The target is a phosphopantetheine-binding protein from Kribbella flavida: MEHLQQTWPDAFEETVRSLLPAYPAQQPLPPDASFRSVGLDSLGIMTLVMRLQQRFAVRFPPAVVAIANFETPAAAWRTVSAALDDNS

The starting binder is an antibody Fv: VH: QVQLVQSGAEVKKPGSSVKVSCKAFGGTLSNYLVSWVRQAPGQGLEWMGRIEVSYDSTNYAQKFQGRVTLIADKSTNTAYMELSSLRSEDTAVYYCAGMDLTLLFGQEIIWGQGTMVTVSS VL: DIQMTQSPSSLSASVGDRVTITCRASQGIGVLVAWYQQKPEKAPKSLIYATSILGSGVPSRFSGSGSGTDFTLTISSLQPEDFATYYCQQQGNRGSTFGGGTKVEIK

Predicted complex (target, then binder):
């Protein structure tokens, strides 16, 4: 690791990694790479959405629950972050 | 709505292979996840694997790893399951089951009618 | 692999009874569960997907619930056409498994 990246809270990192047990613990999650490149298919993304709702105590509106909004770690965090802001 | 129609029954000898087709009508398989499930006589349902058609990405049950191959052919709107090195315990009805991935939630699973594969000498 | 332990393996009930079928997952968090009805000599039929969402054309007497490791299918008022075998299925990133099935017999 040559530099730190500003990304997301540990709770988000832990939630994503819970679905990626074969992904090396020392390797950072690539913020802009598809979850498919780290082993998560569309059912895995559905599971991720459910776990994020539970962990962050949010409910995503149906219009928000689309593959594109959860396709990458950065996109998923933006979606969670927006839902937290709307809850005020 | 998409309907899934499977190929006809087959009788196979031990050691051979079988390839079961699953053709979609009334829509395209392009946005589908296709699962394959079998049921031996008098037994429950057993998941074999799935293919996500858009990405040509597969996930196989550990029990079938190395013997099962899942294929999707977008040009013919058909998914295939090939099972090799057949044994008598592979005698079962084989189902394809499709899930439309256009919407992440709100997708129900549509089942094919099943294909009986009998493995006997 | 996640195992799904379905119970009971069979039950008998009267028309109008409330019926509850359970599945327990061997690992807990974020499991997507589906429920299917299968009649003899027929393909399975989807009842519930994503744990609690009712399939198209499925009567409202069917409902699904659960979280963590414990999931239920409920038939609020059993009808004669509900005689069938019921299966749960977990679907997740590492694959899928079915429960062993529950045969529901009408008295």

The site is mostly helical. A polar corner of Arg36, Asp41 and Ser42 adjoins a hydrophobic stretch that includes Leu43, Met46, Val49, Met50 and Val65. Initially, CDR-H2 meets the polar corner, CDR-H3 lies along the hydrophobic stretch, and both chains surround Leu43.

Binder residues carry VH or VL, and unprefixed residues belong to the target. Numbering is sequential along each chain. All structures and binding effects here are computed, and none has been checked by experiment.

The first mutant combines VH Leu104 to Met with VH Phe105 to Ile. In CDR-H3, the leucine touches Met46, Val65 and Ile67, while the phenylalanine covers Met46, Val49, Met50 and Val65. Predicted binding seems about level with the running best, so the starting design stays. Both replacements keep Val65, with methionine reaching Ala66 and isoleucine retaining Val49, which suggests this surface accepts several hydrophobic shapes.

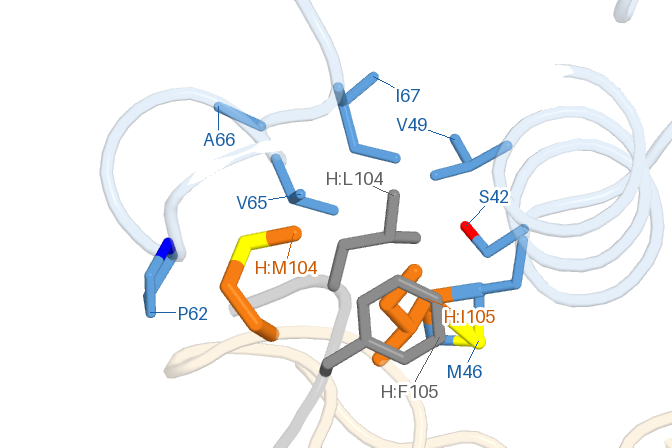
VH Leu104 to Met and VH Phe105 to Ile near Met46, Val49 and Val65, with old side chains gray, new ones orange and target residues blue. The close-ups each come from a single predicted structure, whose polar contacts are dashed; the text follows the consensus of the predictions, so the two can differ.

Next come VH Glu52 to Arg and VH Leu101 to Thr. The CDR-H2 glutamate, though close to the like-charged Asp41, forms a salt bridge with Arg36 and hydrogen bonds to the side chain and backbone of Ser42. The CDR-H3 leucine rests against Ser42. With this pair, modeled binding suffers badly. The complex cannot be placed reliably, but repulsion between the new arginine and Arg36 is a plausible contributor.

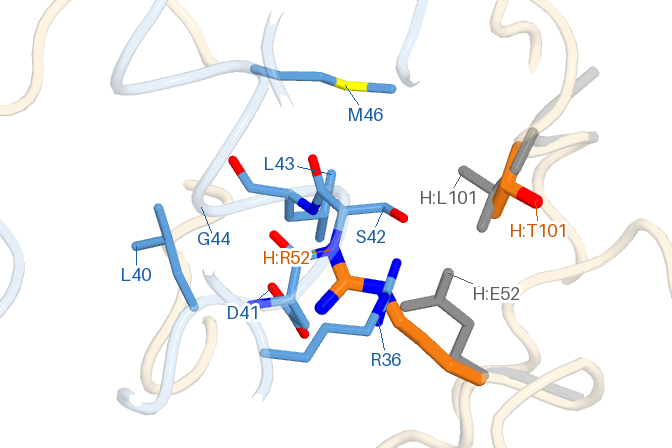
VH Glu52 to Arg and VH Leu101 to Thr, overlaid on the earlier pose beside Arg36, Asp41 and Ser42.

VH Glu52 to Gln with VH Phe105 to Glu alters both the Arg36 partner and the ring over Met46 and Val49. When introduced, these substitutions are predicted to impair binding severely. Again no trustworthy arrangement emerges. Losing the salt bridge and putting a charge against hydrophobic surface could each be costly.

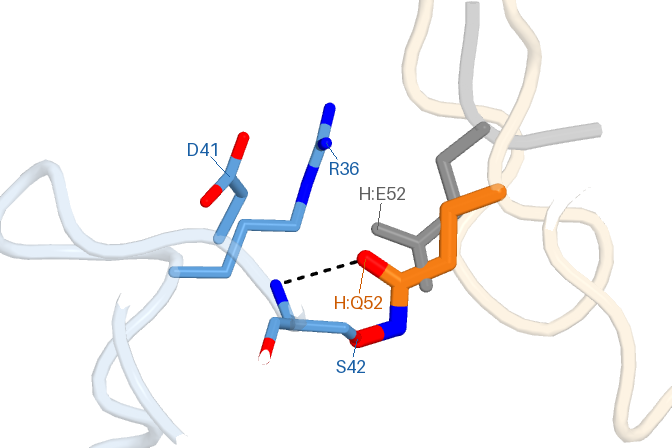
VH Glu52 to Gln with Arg36, Asp41 and Ser42.

VH Glu52 to Lys changes the same Arg36 partner, alongside VL Gly30 to Thr in CDR-L1, where glycine only grazes Thr47, Arg51 and Gln54. What this does, basically, is reduce predicted binding. Lysine pairs with Asp41, while threonine meets Met50 and Arg51 and hydrogen bonds to Gln54. However, the binder shifts: VH Arg50 loses its Asp41 salt bridge, and both it and VH Leu33 leave Leu43. The new contacts apparently cannot repay those losses.

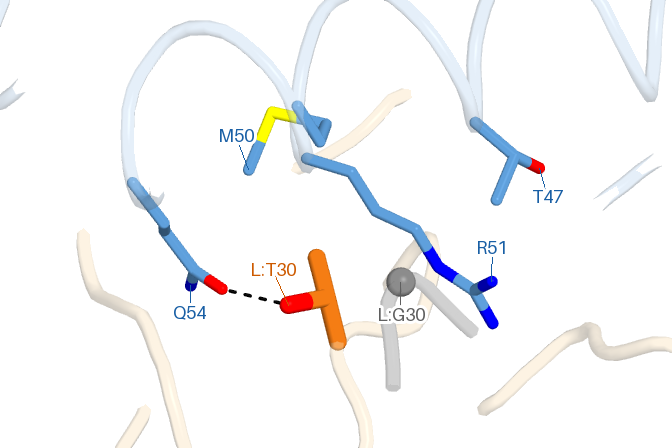
VL Gly30 to Thr with Thr47, Met50, Arg51 and Gln54.

Now take VH Tyr55 to Gln and VL Gly92 to Met. The CDR-H2 tyrosine lies against Arg36, and the CDR-L3 glycine skims Leu43 and Thr47. This combination disfavors binding in the model. Glutamine keeps the Arg36 contact and methionine hardly reaches Leu43, so the contacts offer no clear explanation.

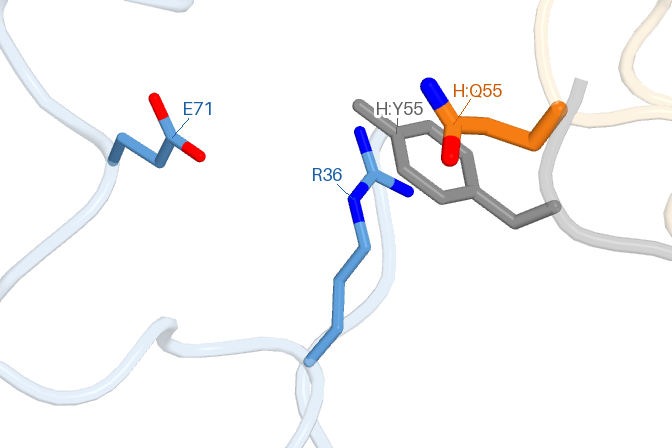
VH Tyr55 to Gln near Arg36 and Glu71.

VH Leu33 to Met changes a CDR-H1 contact with Leu43, and VH Phe105 to Trp enlarges the ring on the hydrophobic stretch. Computed binding strength seems higher than for the running best, and both are carried forward. Methionine touches Asp41 as well as Leu43, and VL Asn93 gains packing against Leu19, although tryptophan keeps only Val65 here. Fuller packing around Leu43 may help, but neither substitution is tested alone.

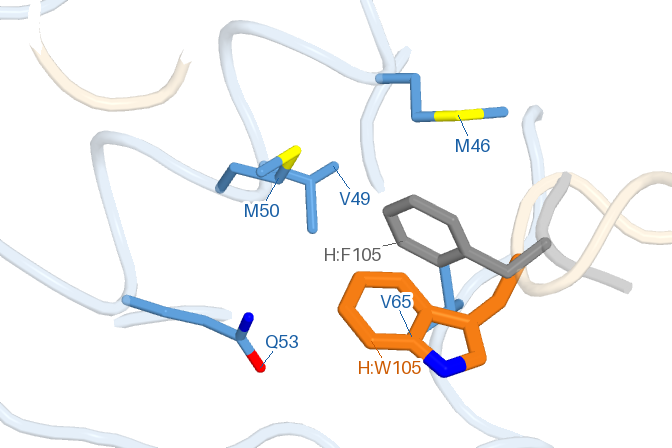
VH Phe105 to Trp among Met46, Val49, Met50 and Val65.

The next mutant pairs VH Leu101 to Val, at the Ser42 contact, with VL Gly92 to Asp, on the fringe of Leu43 and Thr47. Here predicted binding improves, making this the running best. Valine touches both Ser42 and Met46, and aspartate sits against Thr47. VH Leu104 also gains Ile45 and Phe70, and the VL Asn93 backbone hydrogen bonds to Thr47, suggesting that both CDR3 loops settle more snugly.

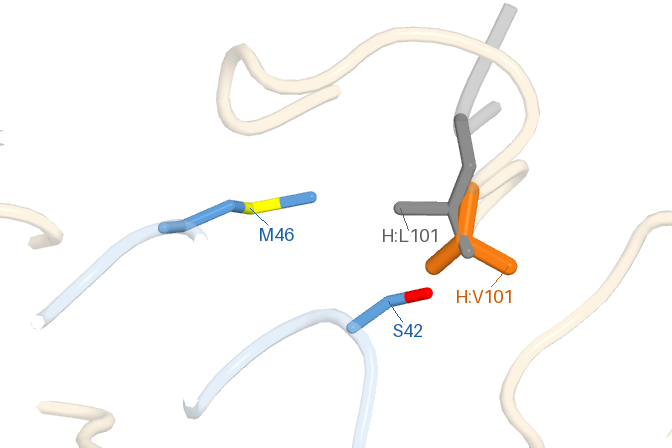
VH Leu101 to Val beside Ser42 and Met46.

Consider VH Trp105 to Leu with VL Leu32 to Thr. The tryptophan now touches Met50 and Val65, and the CDR-L1 leucine touches Met46. Introduced together, they have little effect on computed binding and are not kept. The new leucine holds Val65 while threonine picks up Met50, perhaps preserving enough coverage.

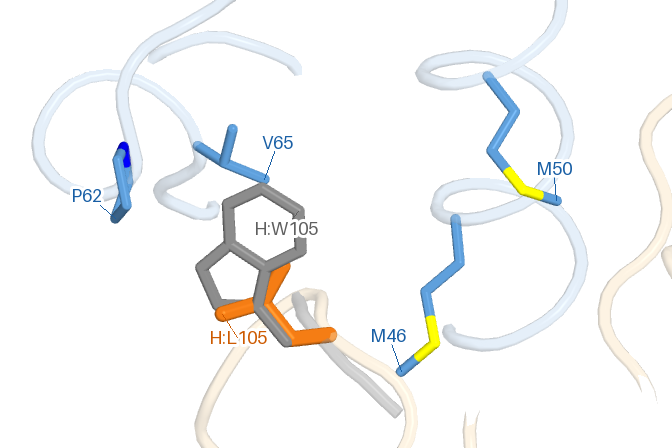
VH Trp105 to Leu with Met46, Met50, Pro62 and Val65.

VH Trp105 to Phe and VL Asp92 to Gly restore two starting residues, replacing the tryptophan on Met50 and Val65 and the aspartate on Thr47. The net effect is to reduce expected binding. Phenylalanine again spans Met46, Val49, Met50 and Val65, while glycine scarcely reaches Thr47. The lost Thr47 packing may matter, and evidently a ring with more neighbors guarantees nothing.

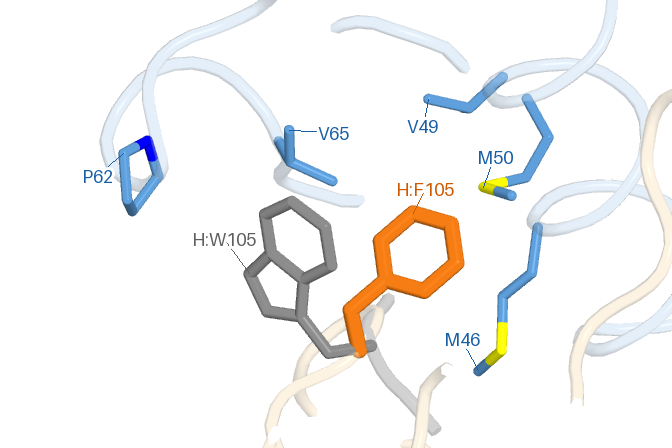
VH Trp105 to Phe with Met46, Val49, Met50 and Val65.

VH Leu29 to Phe in CDR-H1 and VH Gln107 to Ser in CDR-H3 replace residues with no consistent target contact. The pair strongly favors predicted binding and joins the running best. Neither new residue engages the target, but CDR-H3 rearranges its contacts. VH Thr102 makes a backbone-to-backbone hydrogen bond with Ile67, VH Leu103 meets Ala63, and VH Leu104 trades Ile45, Met46 and Ala66 for Val49. An indirect effect on loop shape is likely, from either substitution or both.

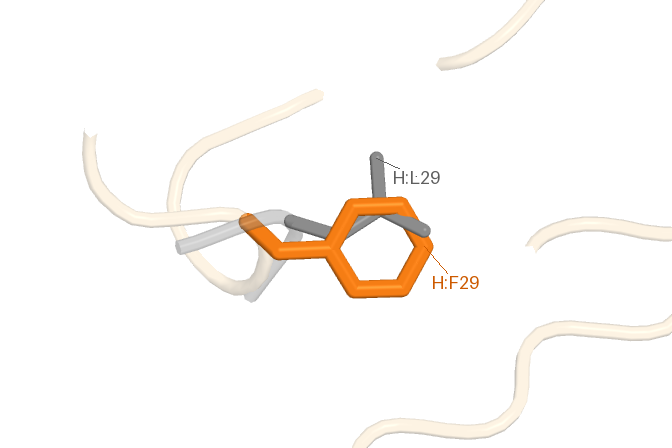
VH Leu29 to Phe, with the old binder overlaid on the new pose and no target residue near enough to draw.

VH Tyr55 to Asp changes the ring against Arg36. It comes with VH Leu104 to Gln, whose leucine now nestles among Val49, Phe60, Val65 and Phe70 and shares a backbone hydrogen bond with Val65. Modeled binding strength seems lower than for the running best. Aspartate makes little contact with Arg36, glutamine lies against Pro62 and Val65, and the loop's Ile67 and Ala63 contacts disappear. A polar amide probably suits that hydrophobic cluster poorly.

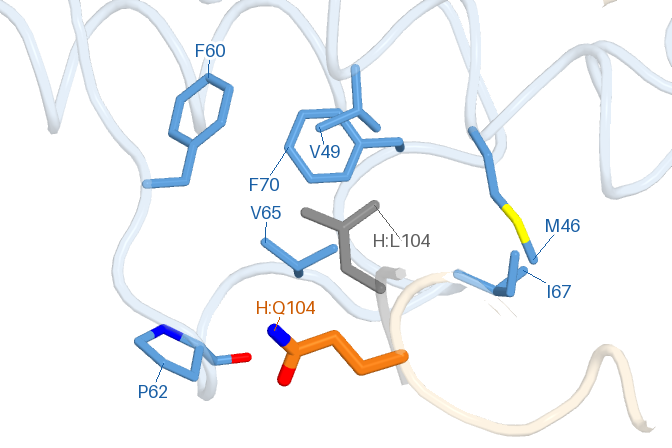
VH Leu104 to Gln among Val49, Phe60, Val65 and Phe70.

VL Ile29 to Val accompanies VL Asn93 to Asp. The isoleucine brushes Met50 and Gln54, while the CDR-L3 asparagine contacts Leu19 and Thr47, bonding to the latter through its backbone. With these two, predicted binding suffers. Valine has no stable contact, aspartate hydrogen bonds to Thr47 but loses Leu19, and VL Gln91 leaves Leu43. A charge may be less welcome near Leu19 than a neutral amide.

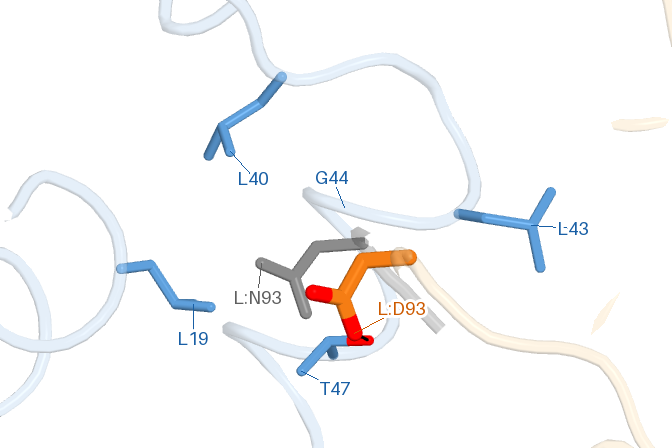
VL Asn93 to Asp near Leu19, Leu43 and Thr47.

VH Val101 to Ile and VH Gly106 to Ala each add a carbon to CDR-H3, where valine contacts Ser42 and Met46 and glycine just reaches Met46. Once introduced, they sharply impair modeled binding. Isoleucine retains only Ser42, alanine makes no lasting contact, and the Ile67 bond and Ala63 packing vanish. The loop may depend on valine's compact shape, glycine's backbone freedom, or both.

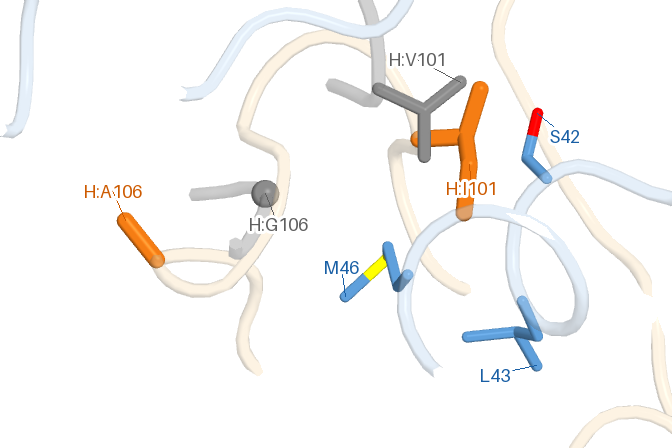
VH Val101 to Ile and VH Gly106 to Ala beside Ser42, Leu43 and Met46.

In CDR-L1, VL Val31 to Leu changes a marginal Met50 contact, and VL Leu32 to Glu replaces a side chain now against Leu43 and Met46. What the pair does is lower predicted binding. The new leucine remains peripheral, and glutamate lies against Met50 instead. Since threonine was tolerated there in an earlier mutant, charge beside hydrophobic surface is a reasonable suspect.

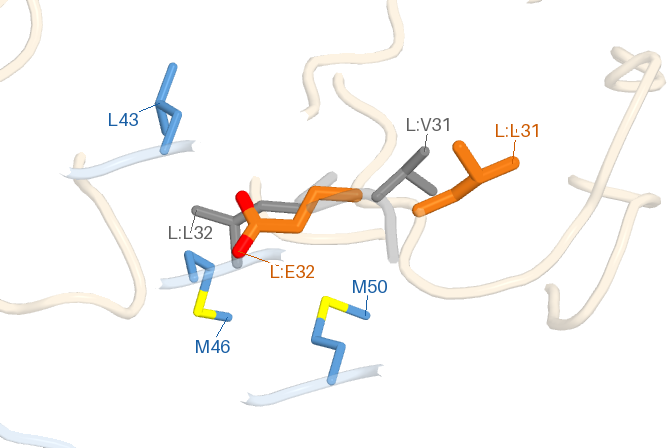
VL Val31 to Leu and VL Leu32 to Glu with Leu43, Met46 and Met50.

VL Ile53 to Val trims the CDR-L2 contact with Pro62, while VL Asp92 to Thr replaces a residue now only glancing off Leu43 and Thr47. Their influence on computed binding is roughly neutral, and the running best stands. Both replacements keep those contacts, although VL Leu32 loses Leu43. The aspartate's charge therefore looks dispensable.

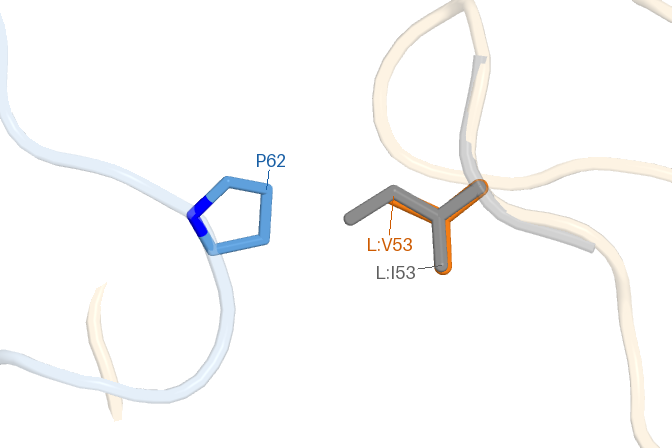
VL Ile53 to Val beside Pro62.

VH Tyr55 to Gln returns at the Arg36 contact, now with VL Gly30 to Met at the edge of Met50. Predicted binding seems about level with the running best, so neither is kept. Glutamine still meets Arg36, and methionine stays marginal. This hints that the earlier loss with this glutamine came from VL Met92 or the different background.

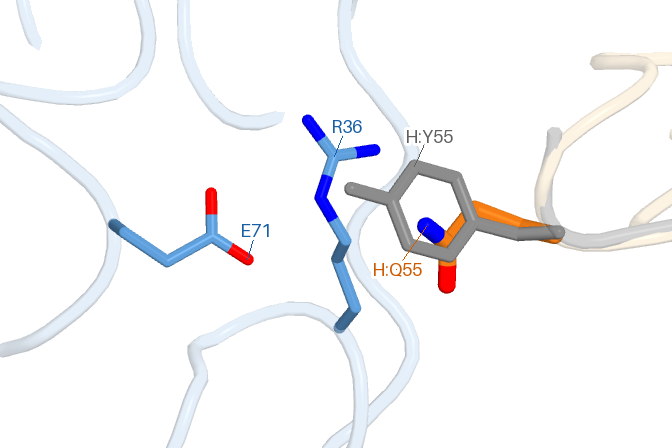
VH Tyr55 to Gln with Arg36 and Glu71.

VH Glu52 to Gly removes the side chain engaging Arg36 and Ser42, and VL Gly30 to Leu adds one near Met50. On this pairing, modeled binding suffers heavily. Glycine makes no consistent contact, leucine only grazes Met50, and VH Trp105 loses its Met46 packing and its hydrogen bond to the Phe60 backbone. Loss of the polar anchor is the likeliest cause.

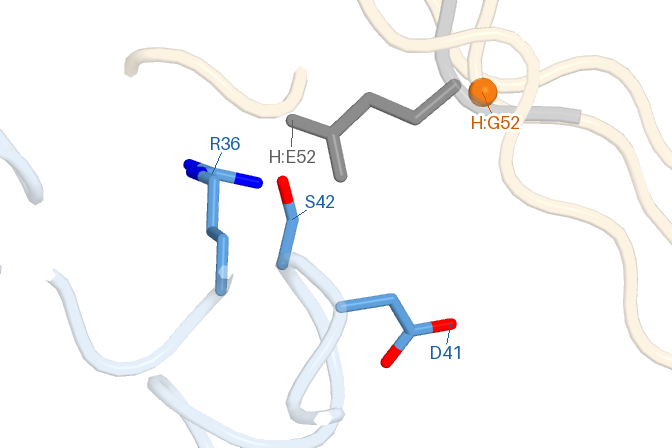
VH Glu52 to Gly with Arg36, Asp41 and Ser42.

The overall best carries VH Phe29, VH Met33, VH Val101, VH Trp105, VH Ser107 and VL Asp92. Its interface is modeled with confidence, and it is predicted to bind far better than the start: VH: QVQLVQSGAEVKKPGSSVKVSCKAFGGTFSNYMVSWVRQAPGQGLEWMGRIEVSYDSTNYAQKFQGRVTLIADKSTNTAYMELSSLRSEDTAVYYCAGMDVTLLWGSEIIWGQGTMVTVSS VL: DIQMTQSPSSLSASVGDRVTITCRASQGIGVLVAWYQQKPEKAPKSLIYATSILGSGVPSRFSGSGSGTDFTLTISSLQPEDFATYYCQQQDNRGSTFGGGTKVEIK

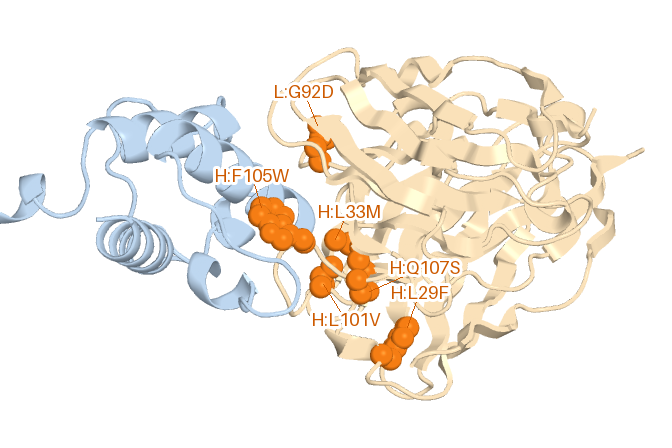
The final complex, with the target pale blue, the binder pale orange and side chains that differ from the start as orange spheres.

For this target, the predictions favor a polar anchor beside broad hydrophobic coverage. The anchor is acidic VH Glu52 against Arg36 and Ser42, with basic VH Arg50 against Asp41. Coverage of Leu43 and Met46 comes largely from VH Met33, compact VH Val101, VL Leu32 and VL Gln91. Further along, hydrophobic side chains suit VH 104 and VH 105: leucine sits among Val49, Phe60, Val65 and Phe70, and tryptophan spans Met46, Val49, Met50, Gln53 and Pro62. Neutral VL Asn93 suits Leu19 and Thr47.

The models also favor keeping VH Phe29 and VH Ser107 together, along with VH Gly106, probably to hold the CDR-H3 backbone against Val65 and Ile67. Although paired substitutions leave individual blame uncertain, the things to avoid are replacing VH Glu52, adding bulk at VH 101 and VH 106 together, making VH 104 polar, and placing acidic side chains at VH 105, VL 32 or VL 93.